Engineer: What surface does this antibody Fv cover on its target, a putative transcriptional regulator and DNA-binding protein from Alphaproteobacteria?

Analyst: It covers a short helix, the loops on either side, and parts of neighbouring helices, where nonpolar and charged side chains mix. All structures and binding effects here are computed estimates that only experiments could confirm.

Engineer: The target sequence is: MTDFGQRLIQAAQEAVAIARGEAEAGSYVLHRPLVIDMRAIREALGLTQDAFAARYRVPLETVRNLEQGRAQPDPAMQAYLTVISREPEIVRRVLETA

The starting Fv is: VH: EVQLVESGGGLVQPGGSLRLSCAASGFTYSIGPTHWVRQAPGKGLEWVASIGALEDNTYYADSVKGRFTISADTSKNTAYLQMNSLRAEDTAVYYCARDAFNIYRSEENFLAYWGQGTLVTVSS VL: DIQMTQSPSSLSASVGDRVTITCRASQSIGNYLAWYQQKPGKAPKLLIYSASSLQSGVPSRFSGSRSGTDFTLTISSLQPEDFATYYCQQRYDPFSGRTFGQGTKVEIK

In silico complex, binder last:
Amino acid sequence: MTDFGQRLIQAAQEAVAIARGEAEAGSYVLHRPLVIDMRAIREALGLTQDAFAARYRVPLETVRNLEQGRAQPDPAMQAYLTVISREPEIVRRVLETA
Amino acid sequence: EVQLVESGGGLVQPGGSLRLSCAASGFTYSIGPTHWVRQAPGKGLEWVASIGALEDNTYYADSVKGRFTISADTSKNTAYLQMNSLRAEDTAVYYCARDAFNIYRSEENFLAYWGQGTLVTVSS
Amino acid sequence: DIQMTQSPSSLSASVGDRVTITCRASQSIGNYLAWYQQKPGKAPKLLIYSASSLQSGVPSRFSGSRSGTDFTLTISSLQPEDFATYYCQQRYDPFSGRTFGQGTKVEIK
């Protein structure tokens, strides 16, 4: 079984999904990589950009760039944001006692 | 399947207290924001309070500040609304609602999930 | 808090009519506005999010648009099941509340 053959099957499956999913207004951006939305995380916590930056030790300019689309989070940032979204109080406490 | 179930409504005298609960299940991200929205009989929807995933990130409508307290127990995926110093104008159906919490698309995060509502009647 | 001014408060229309409901924000809120439908005795149902995006399962006769701080919900051809009360809601940020317009009751003749 070849890795190339599996990628061809997946590409065909995605093309079928696009053709069948034409009813979804945002479906045609589906080939955009799934990237953690900084604003989604920050707003779920109820924080301003400044407060998020201070509390979670992310530079404010980084928060602004991510929300404006001028940058994408690298894998470490995506992992960190995922952890924050799941355990925000634990992360906050750890950072305050460090 | 996502579900929100309110409880704790009832009849109470002016000046009394009542605690509402909103139990959530079926969410992938159990710590998403929770909101209370009320509707007085024959009236429109009124946002009451919101809580983010952190306990100290709470927001209130001016009409309830100082009297109502929203809280959450993330381990139980449950939010609460403590209502003190109740007045006749607080009589309403109280809904809990949660955003369609999508960590990839913030523009989709509007009140997609609503409970059935619980009636609070404040009468002398 | 950001105030949402919705008009009209009620309207009557015939099946097939084009219906327009407007909502004005007291300040700029970008596209952070949603429209909800509520039928008697039921919880509200999300129709439109992000000013103009149609929620899954909502008929295409519903549409939303924005011009500055003015937002419009349009029903292109009113159906009998569309009698309900419609609300706009802003969610610009956590500090501006999550305020609703006053509602528009749509009655079918």
């Amino acid at each position: 079984m070849t890795d190339f053959g599996q990628r061809l099957i997946q590409a065909a499956q995605e093309a079928v999904a696009i053709a069948r999913g034409e009813a979804e207004a945002g479906s045609y951006v589906l080939h955009r990589p799934l990237v953690i939305d900084m604003r989604a995380i920050r707003e779920a916590l109820g924080l301003t950009q400044d407060a998020f930056a201070a509390r979670y030790r992310v530079p404010l300019e980084t928060v602004r760039n991510l929300e404006q689309g001028r940058a994408q989070p690298d894998p470490a940032m995506q992992a960190y944001l995922t952890v924050i979204s799941r355990e925000p109080e634990i992360v906050r406490r750890v950072l305050e006692t460090a | 399947e996502v579900q929100l179930v309110e409880s704790g409504g009832g009849l109470v005298q002016p000046g009394g207290s009542l605690r509402l609960s909103c139990a959530a299940s079926g969410f992938t991200y159990s710590i998403g924001p929770t909101h209370w929205v009320r509707q007085a009989p024959g009236k429109g929807l009124e946002w009451v309070a919101s809580i983010g995933a952190l306990e100290d990130n709470t927001y209130y409508a001016d009409s309830v500040k100082g009297r109502f307290t929203i809280s959450a127990d993330t381990s139980k995926n449950t939010a609460y609304l403590q209502m003190n110093s109740l007045r006749a104008e607080d009589t309403a159906v109280y809904y809990c609602a949660r955003d369609a919490f999508n960590i990839y698309r913030s523009e989709e995060n509007f009140l997609a999930y609503w409970g059935q509502g619980t009636l609070v009647t404040v009468s002398s | 808090d950001i105030q949402m001014t919705q008009s009209p408060s009620s309207l009557s229309a015939s099946v097939g009519d084009r219906v327009t409901i407007t909502c004005r924000a007291s300040q700029s809120i970008g596209n952070y506005l949603a429209w909800y439908q509520q039928k008697p005795g039921k919880a509200p149902k999300l129709l439109i999010y992000s000013a103009s995006s149609l929620q899954s399962g909502v008929p295409s006769r519903f549409s939303g648009s924005r011009s500055g701080t003015d937002f419009t919900l349009t029903i292109s051809s009113l159906q009998p099941e569309d009698f309900a009360t419609y609300y706009c809601q802003q969610r610009y940020d956590p500090f501006s509340g999550r305020t609703f317009g006053q509602g528009t009751k749509v009655e079918i003749k």

Numbering is sequential along each chain. HC and LC mark the binder's heavy and light chains, and unmarked residues are the target's. What do HC Ile31Phe, HC Pro33Leu and LC Phe95Leu do in the first round?

Analyst: The modelled interaction gets much stronger, and this becomes the incumbent. In CDR-H1, HC Phe31 keeps the isoleucine's contacts with Ser85 and Pro88 and adds Ile41, Ala44 and Leu45, bridging two helices. HC Leu33 only grazes the surface where proline rested on Ala44, and LC Leu95 still meets Thr48. Covering more nonpolar surface plausibly helps, but the three mutations share the credit.

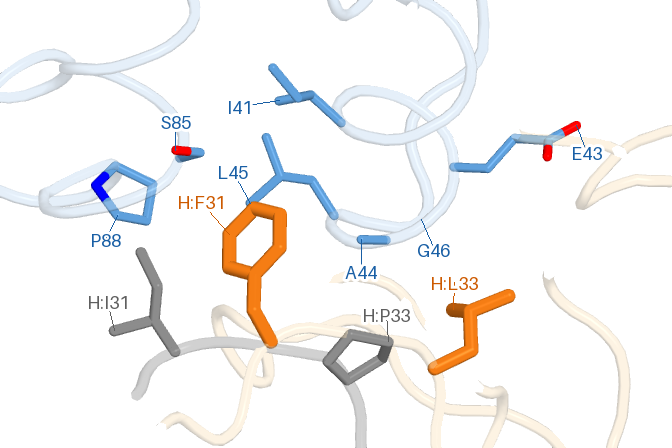
HC Ile31Phe and HC Pro33Leu near Ile41, Ala44, Leu45 and Pro88, with old side chains gray, new ones orange and target residues blue. Only one of the repeated predictions is pictured each time, with dashes for its possible hydrogen bonds; a bond that most other predictions lack is treated as absent in the text.

Engineer: What about HC Asn109Leu, in CDR-H3?

Analyst: It underperforms the incumbent in silico. The asparagine skims Ala40, whereas leucine presses against Ala40 and Glu43. A greasy group beside a carboxylate may cost more than the added contact returns.

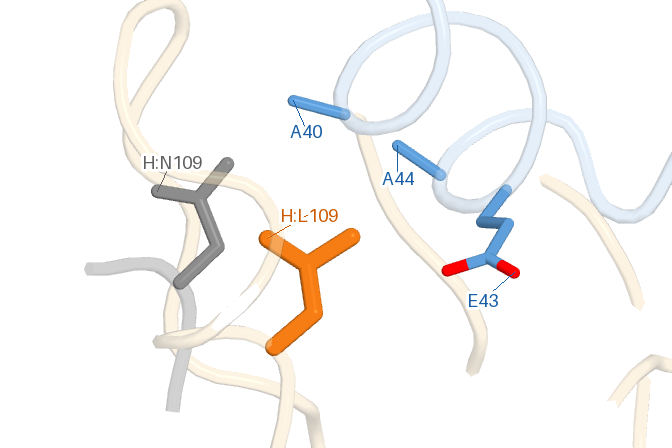
HC Asn109Leu beside Ala40, Glu43 and Ala44.

Engineer: And HC Leu33Ile with HC Leu54Ile?

Analyst: The pair is far inferior by the score. HC Ile33 sits closer against Glu43 and Ala44, while HC Ile54 in CDR-H2 keeps Pro88 and Glu89 but loses Leu45. Isoleucine branches nearer the backbone, which may fit poorly at either site.

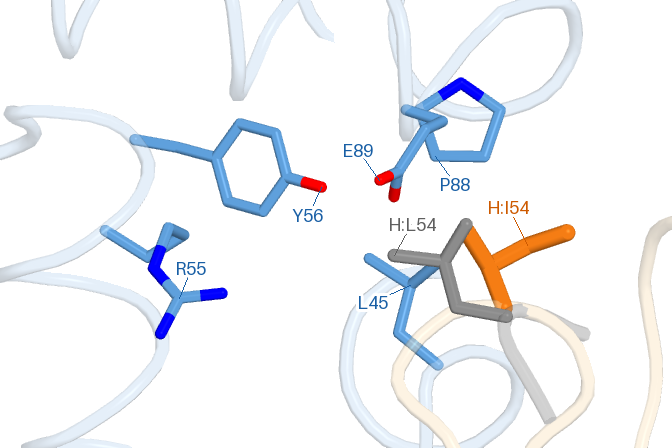
HC Leu54Ile near Leu45, Pro88 and Glu89.

Engineer: How do HC Tyr104Met and LC Pro94Asn fare?

Analyst: Together they are predicted to be deleterious. Methionine lies along Leu34, Val35 and Ile36, as tyrosine does. LC Asn94 settles against Glu43, which the proline only brushes. The flat ring may cover that loop better, or losing proline may loosen CDR-L3; this round cannot separate the two.

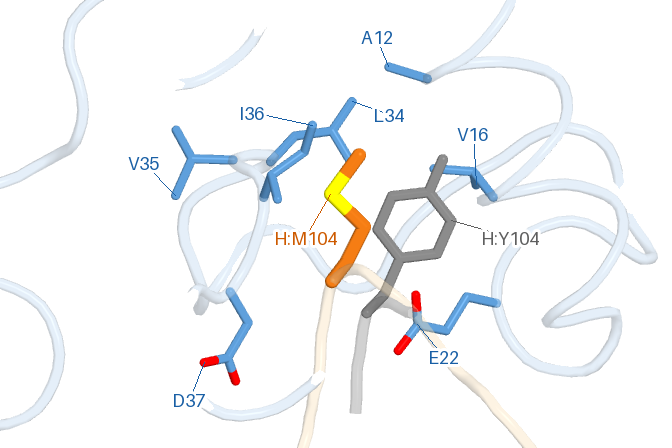
HC Tyr104Met beside Leu34, Val35 and Ile36.

Engineer: What happens with HC Asp99Thr?

Analyst: The modelled interaction gets much weaker. Neither residue touches the target consistently, so contacts don't explain it. The aspartate may support the shape of CDR-H3 from its base.

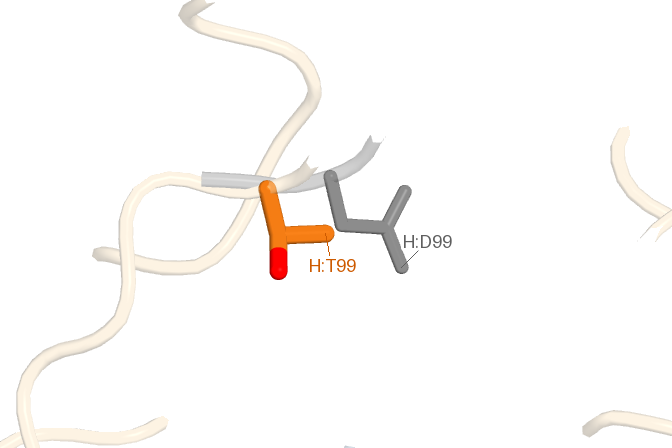
HC Asp99Thr, with no target residue close enough to be drawn.

Engineer: What about HC Tyr59Arg with LC Leu95Arg?

Analyst: This version underperforms badly in silico. HC Tyr59 rests on Gly46 and hydrogen-bonds to its backbone, while arginine does neither and merely grazes Thr48. LC Arg95 loses the leucine's hold on Thr48. Neither new charge finds a salt bridge, so this loop seems to suit the uncharged pair.

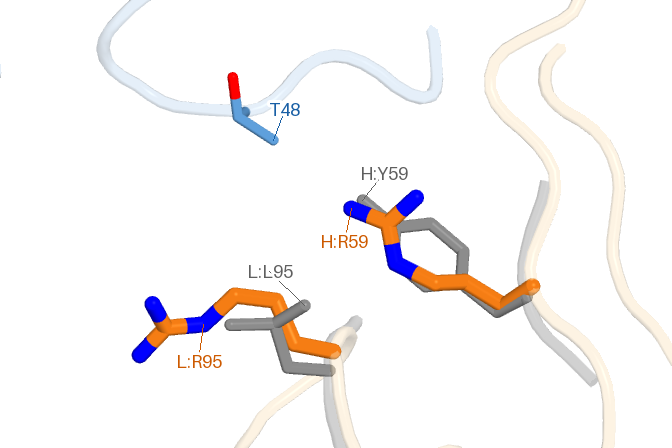
HC Tyr59Arg and LC Leu95Arg near Thr48, with the old binder laid onto the new pose.

Engineer: And HC Phe31Val with HC Arg105Lys?

Analyst: They are predicted to be neutral, so the incumbent stays. Valine keeps Ala44, Ser85 and Pro88 but misses Ile41 and Leu45. The backbone hydrogen bond to Ala44 passes from HC Ala53 to HC Gly32, and HC Ser30 gains one to the Arg86 backbone, which may compensate. Lysine, like arginine, hardly reaches Asp37.

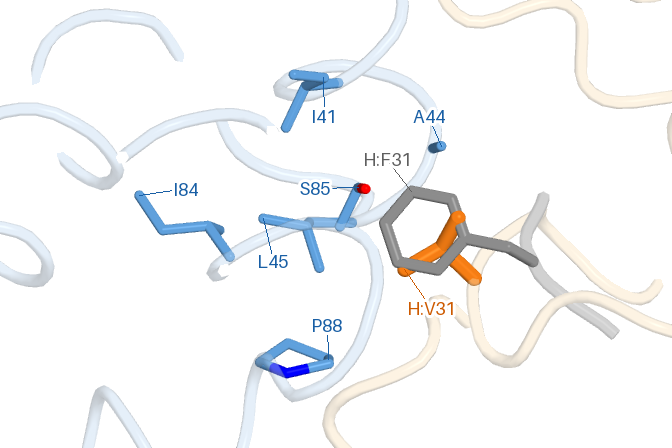
HC Phe31Val near Ile41, Ala44, Leu45, Ser85 and Pro88.

Engineer: What do HC Phe31Tyr and LC Pro94Gln do?

Analyst: The modelled interaction weakens sharply. Tyrosine retains only Ser85 and Pro88, and HC Phe101 loses Ala40. LC Gln94 meets Glu43 and hydrogen-bonds to the Leu47 backbone. The tyrosine hydroxyl may be unwelcome in the nonpolar patch, though the glutamine could also contribute.

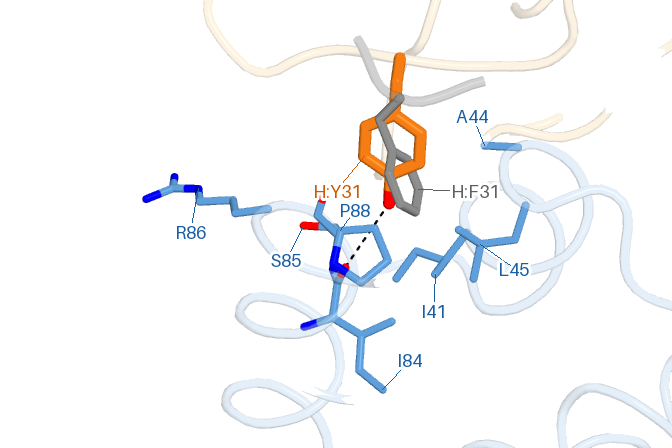
HC Phe31Tyr near Ile41, Leu45, Ser85 and Pro88.

Engineer: How about HC Phe101Met with HC Glu108Tyr?

Analyst: That design is inferior by the score. Methionine keeps Ala44 but gives up Ala40, and HC Phe31 slips off Pro88. HC position 108 has no lasting contact either way. A broad ring may cover the two small alanines better than a flexible chain.

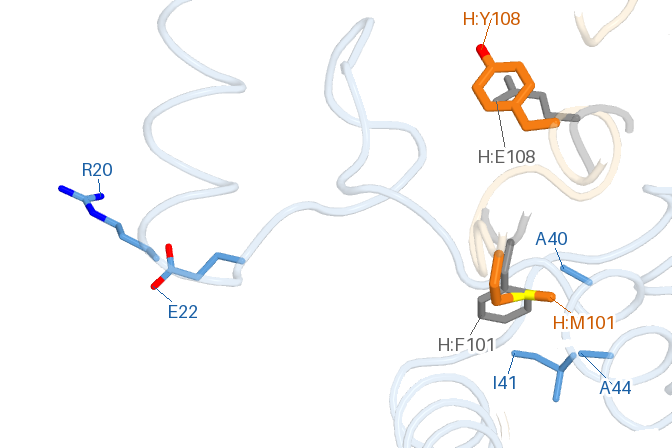
HC Phe101Met and HC Glu108Tyr, with Arg20, Glu22, Ala40, Ile41 and Ala44.

Engineer: And LC Arg98Tyr alone?

Analyst: It is level by the score and is not carried forward. Neither side chain engages the target steadily. LC Arg91 no longer sits near the like-charged Arg39, but that brings no evident gain.

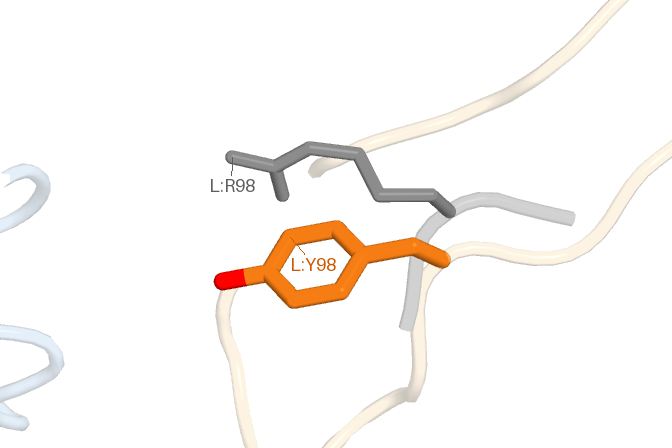
LC Arg98Tyr, with no target residue close enough to be drawn.

Engineer: What about HC Phe31Thr with HC Asn57Tyr?

Analyst: They underperform in silico. Threonine only skims Ala44 and Ser85. HC Tyr57 trades the asparagine's Gly46 contact and hydrogen bond to the Leu45 backbone for packing against Leu47 and Ala51. Since similarly sized valine is tolerated at HC position 31, polarity may be the problem, although the lost hydrogen bond could matter too.

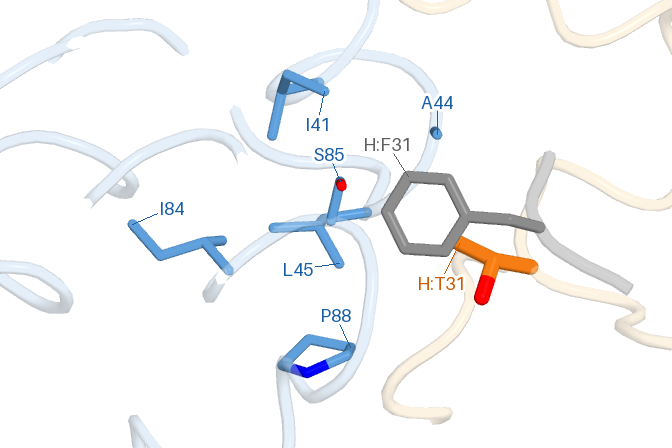
HC Phe31Thr near Ala44, Leu45 and Ser85.

Engineer: What does HC Leu111Met do?

Analyst: It is predicted to be beneficial and joins the incumbent. Neither residue has a stable target contact, so the interface offers no explanation. An effect on packing beneath CDR-H3 is possible.

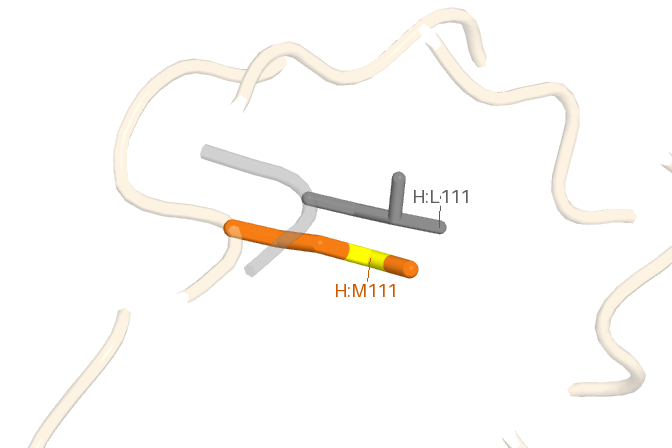
HC Leu111Met, with no target residue close enough to be drawn.

Engineer: And HC Asn109Leu, HC Phe110His and LC Pro94Ser together?

Analyst: The modelled interaction gets weaker. LC Ser94 hydrogen-bonds to Glu43 through both backbone and side chain, which proline cannot do. HC Leu109 leans on Ala40, and HC position 110 stays off the target. The leucine is already unfavorable alone, so it may be masking a useful serine, as may the histidine.

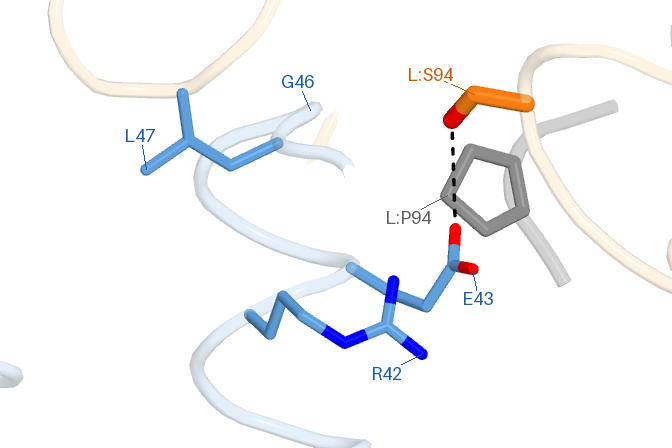
LC Pro94Ser beside Arg42, Glu43, Gly46 and Leu47.

Engineer: How does HC Leu33Phe fare?

Analyst: It is predicted to be strongly deleterious. The ring presses on Glu43 and Gly46, which leucine just brushes. HC Leu54 shifts from Pro88 and Glu89 toward Leu47 and Arg55, and HC Tyr29 loses its hydrogen bond to the Ser85 backbone. As perhaps with isoleucine, tighter contact here seems to disturb the surrounding fit.

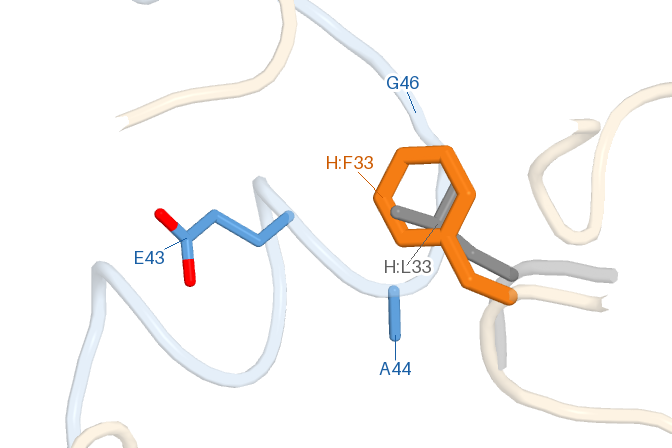
HC Leu33Phe beside Glu43, Ala44 and Gly46.

Engineer: What about LC Arg91His with LC Pro94Ser?

Analyst: The pair outperforms the incumbent in silico and replaces it. LC Arg91 forms a salt bridge with Glu43 but lies near the positive Arg39, and histidine gives up both. LC Arg98 takes over the bridge, while LC Ser94 again hydrogen-bonds to Glu43. The likely benefit is a well-paired glutamate with less repulsion, though neither mutation appears alone.

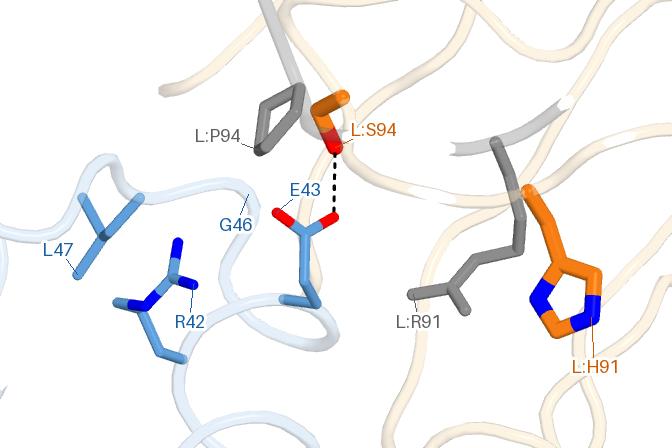
LC Pro94Ser and LC Arg91His near Arg42, Glu43, Gly46 and Leu47.

Engineer: And HC Ser106Ala?

Analyst: The modelled interaction is essentially unchanged, so serine stays. Alanine loses the side-chain hydrogen bond to Asp37 but keeps the backbone one and the packing against Arg39 and Ala40. The hydroxyl appears dispensable.

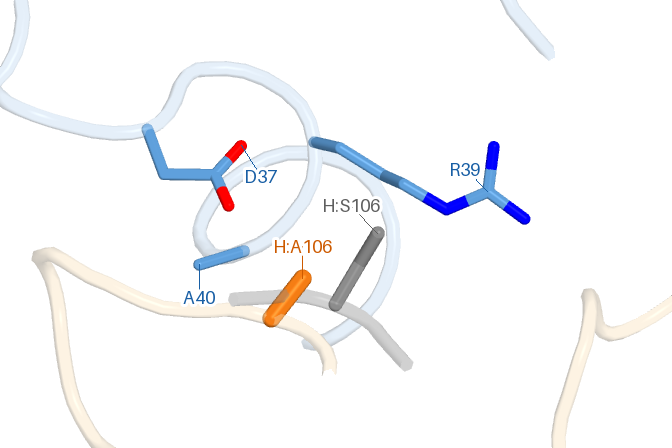
HC Ser106Ala beside Asp37, Arg39 and Ala40.

Engineer: Which design comes out best?

Analyst: The one carrying HC Ile31Phe, HC Pro33Leu, HC Leu111Met, LC Arg91His, LC Pro94Ser and LC Phe95Leu. It is far superior to the start by the score, with a confidently predicted interface.

Its sequence is: VH: EVQLVESGGGLVQPGGSLRLSCAASGFTYSFGLTHWVRQAPGKGLEWVASIGALEDNTYYADSVKGRFTISADTSKNTAYLQMNSLRAEDTAVYYCARDAFNIYRSEENFMAYWGQGTLVTVSS VL: DIQMTQSPSSLSASVGDRVTITCRASQSIGNYLAWYQQKPGKAPKLLIYSASSLQSGVPSRFSGSRSGTDFTLTISSLQPEDFATYYCQQHYDSLSGRTFGQGTKVEIK

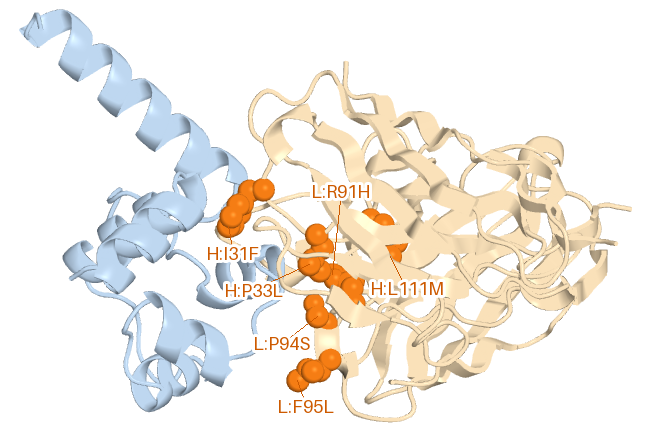
The whole final complex, with the target pale blue, the binder pale orange and the side chains that differ from the start as orange spheres.

Engineer: So what does this target want from a binder?

Analyst: The predictions favor nonpolar cover around Ala40, Ile41, Ala44, Leu45 and Pro88, supplied by HC Phe31, HC Leu54 and HC Phe101, with valine also tolerated at HC position 31. HC Ile103 and HC Tyr104 lie along the loop from Leu34 to Asp37, while HC Tyr59 and LC Leu95 hold Gly46 and Thr48. Charged target residues have polar partners: LC Ser94 and LC Arg98 for Glu43, HC Asp56 for Arg55, and the backbones of HC Ile103 and HC Ser106 for Asp37.

They also favor keeping HC Asp99 and HC Met111, although neither steadily touches the target. They disfavor phenylalanine at HC position 33 and leucine at HC position 109. Less certainly, since these changes come in combinations, they disfavor hydroxyls at HC position 31, isoleucine at HC positions 33 and 54, arginines facing the Gly46 loop, and positive charge next to Arg39.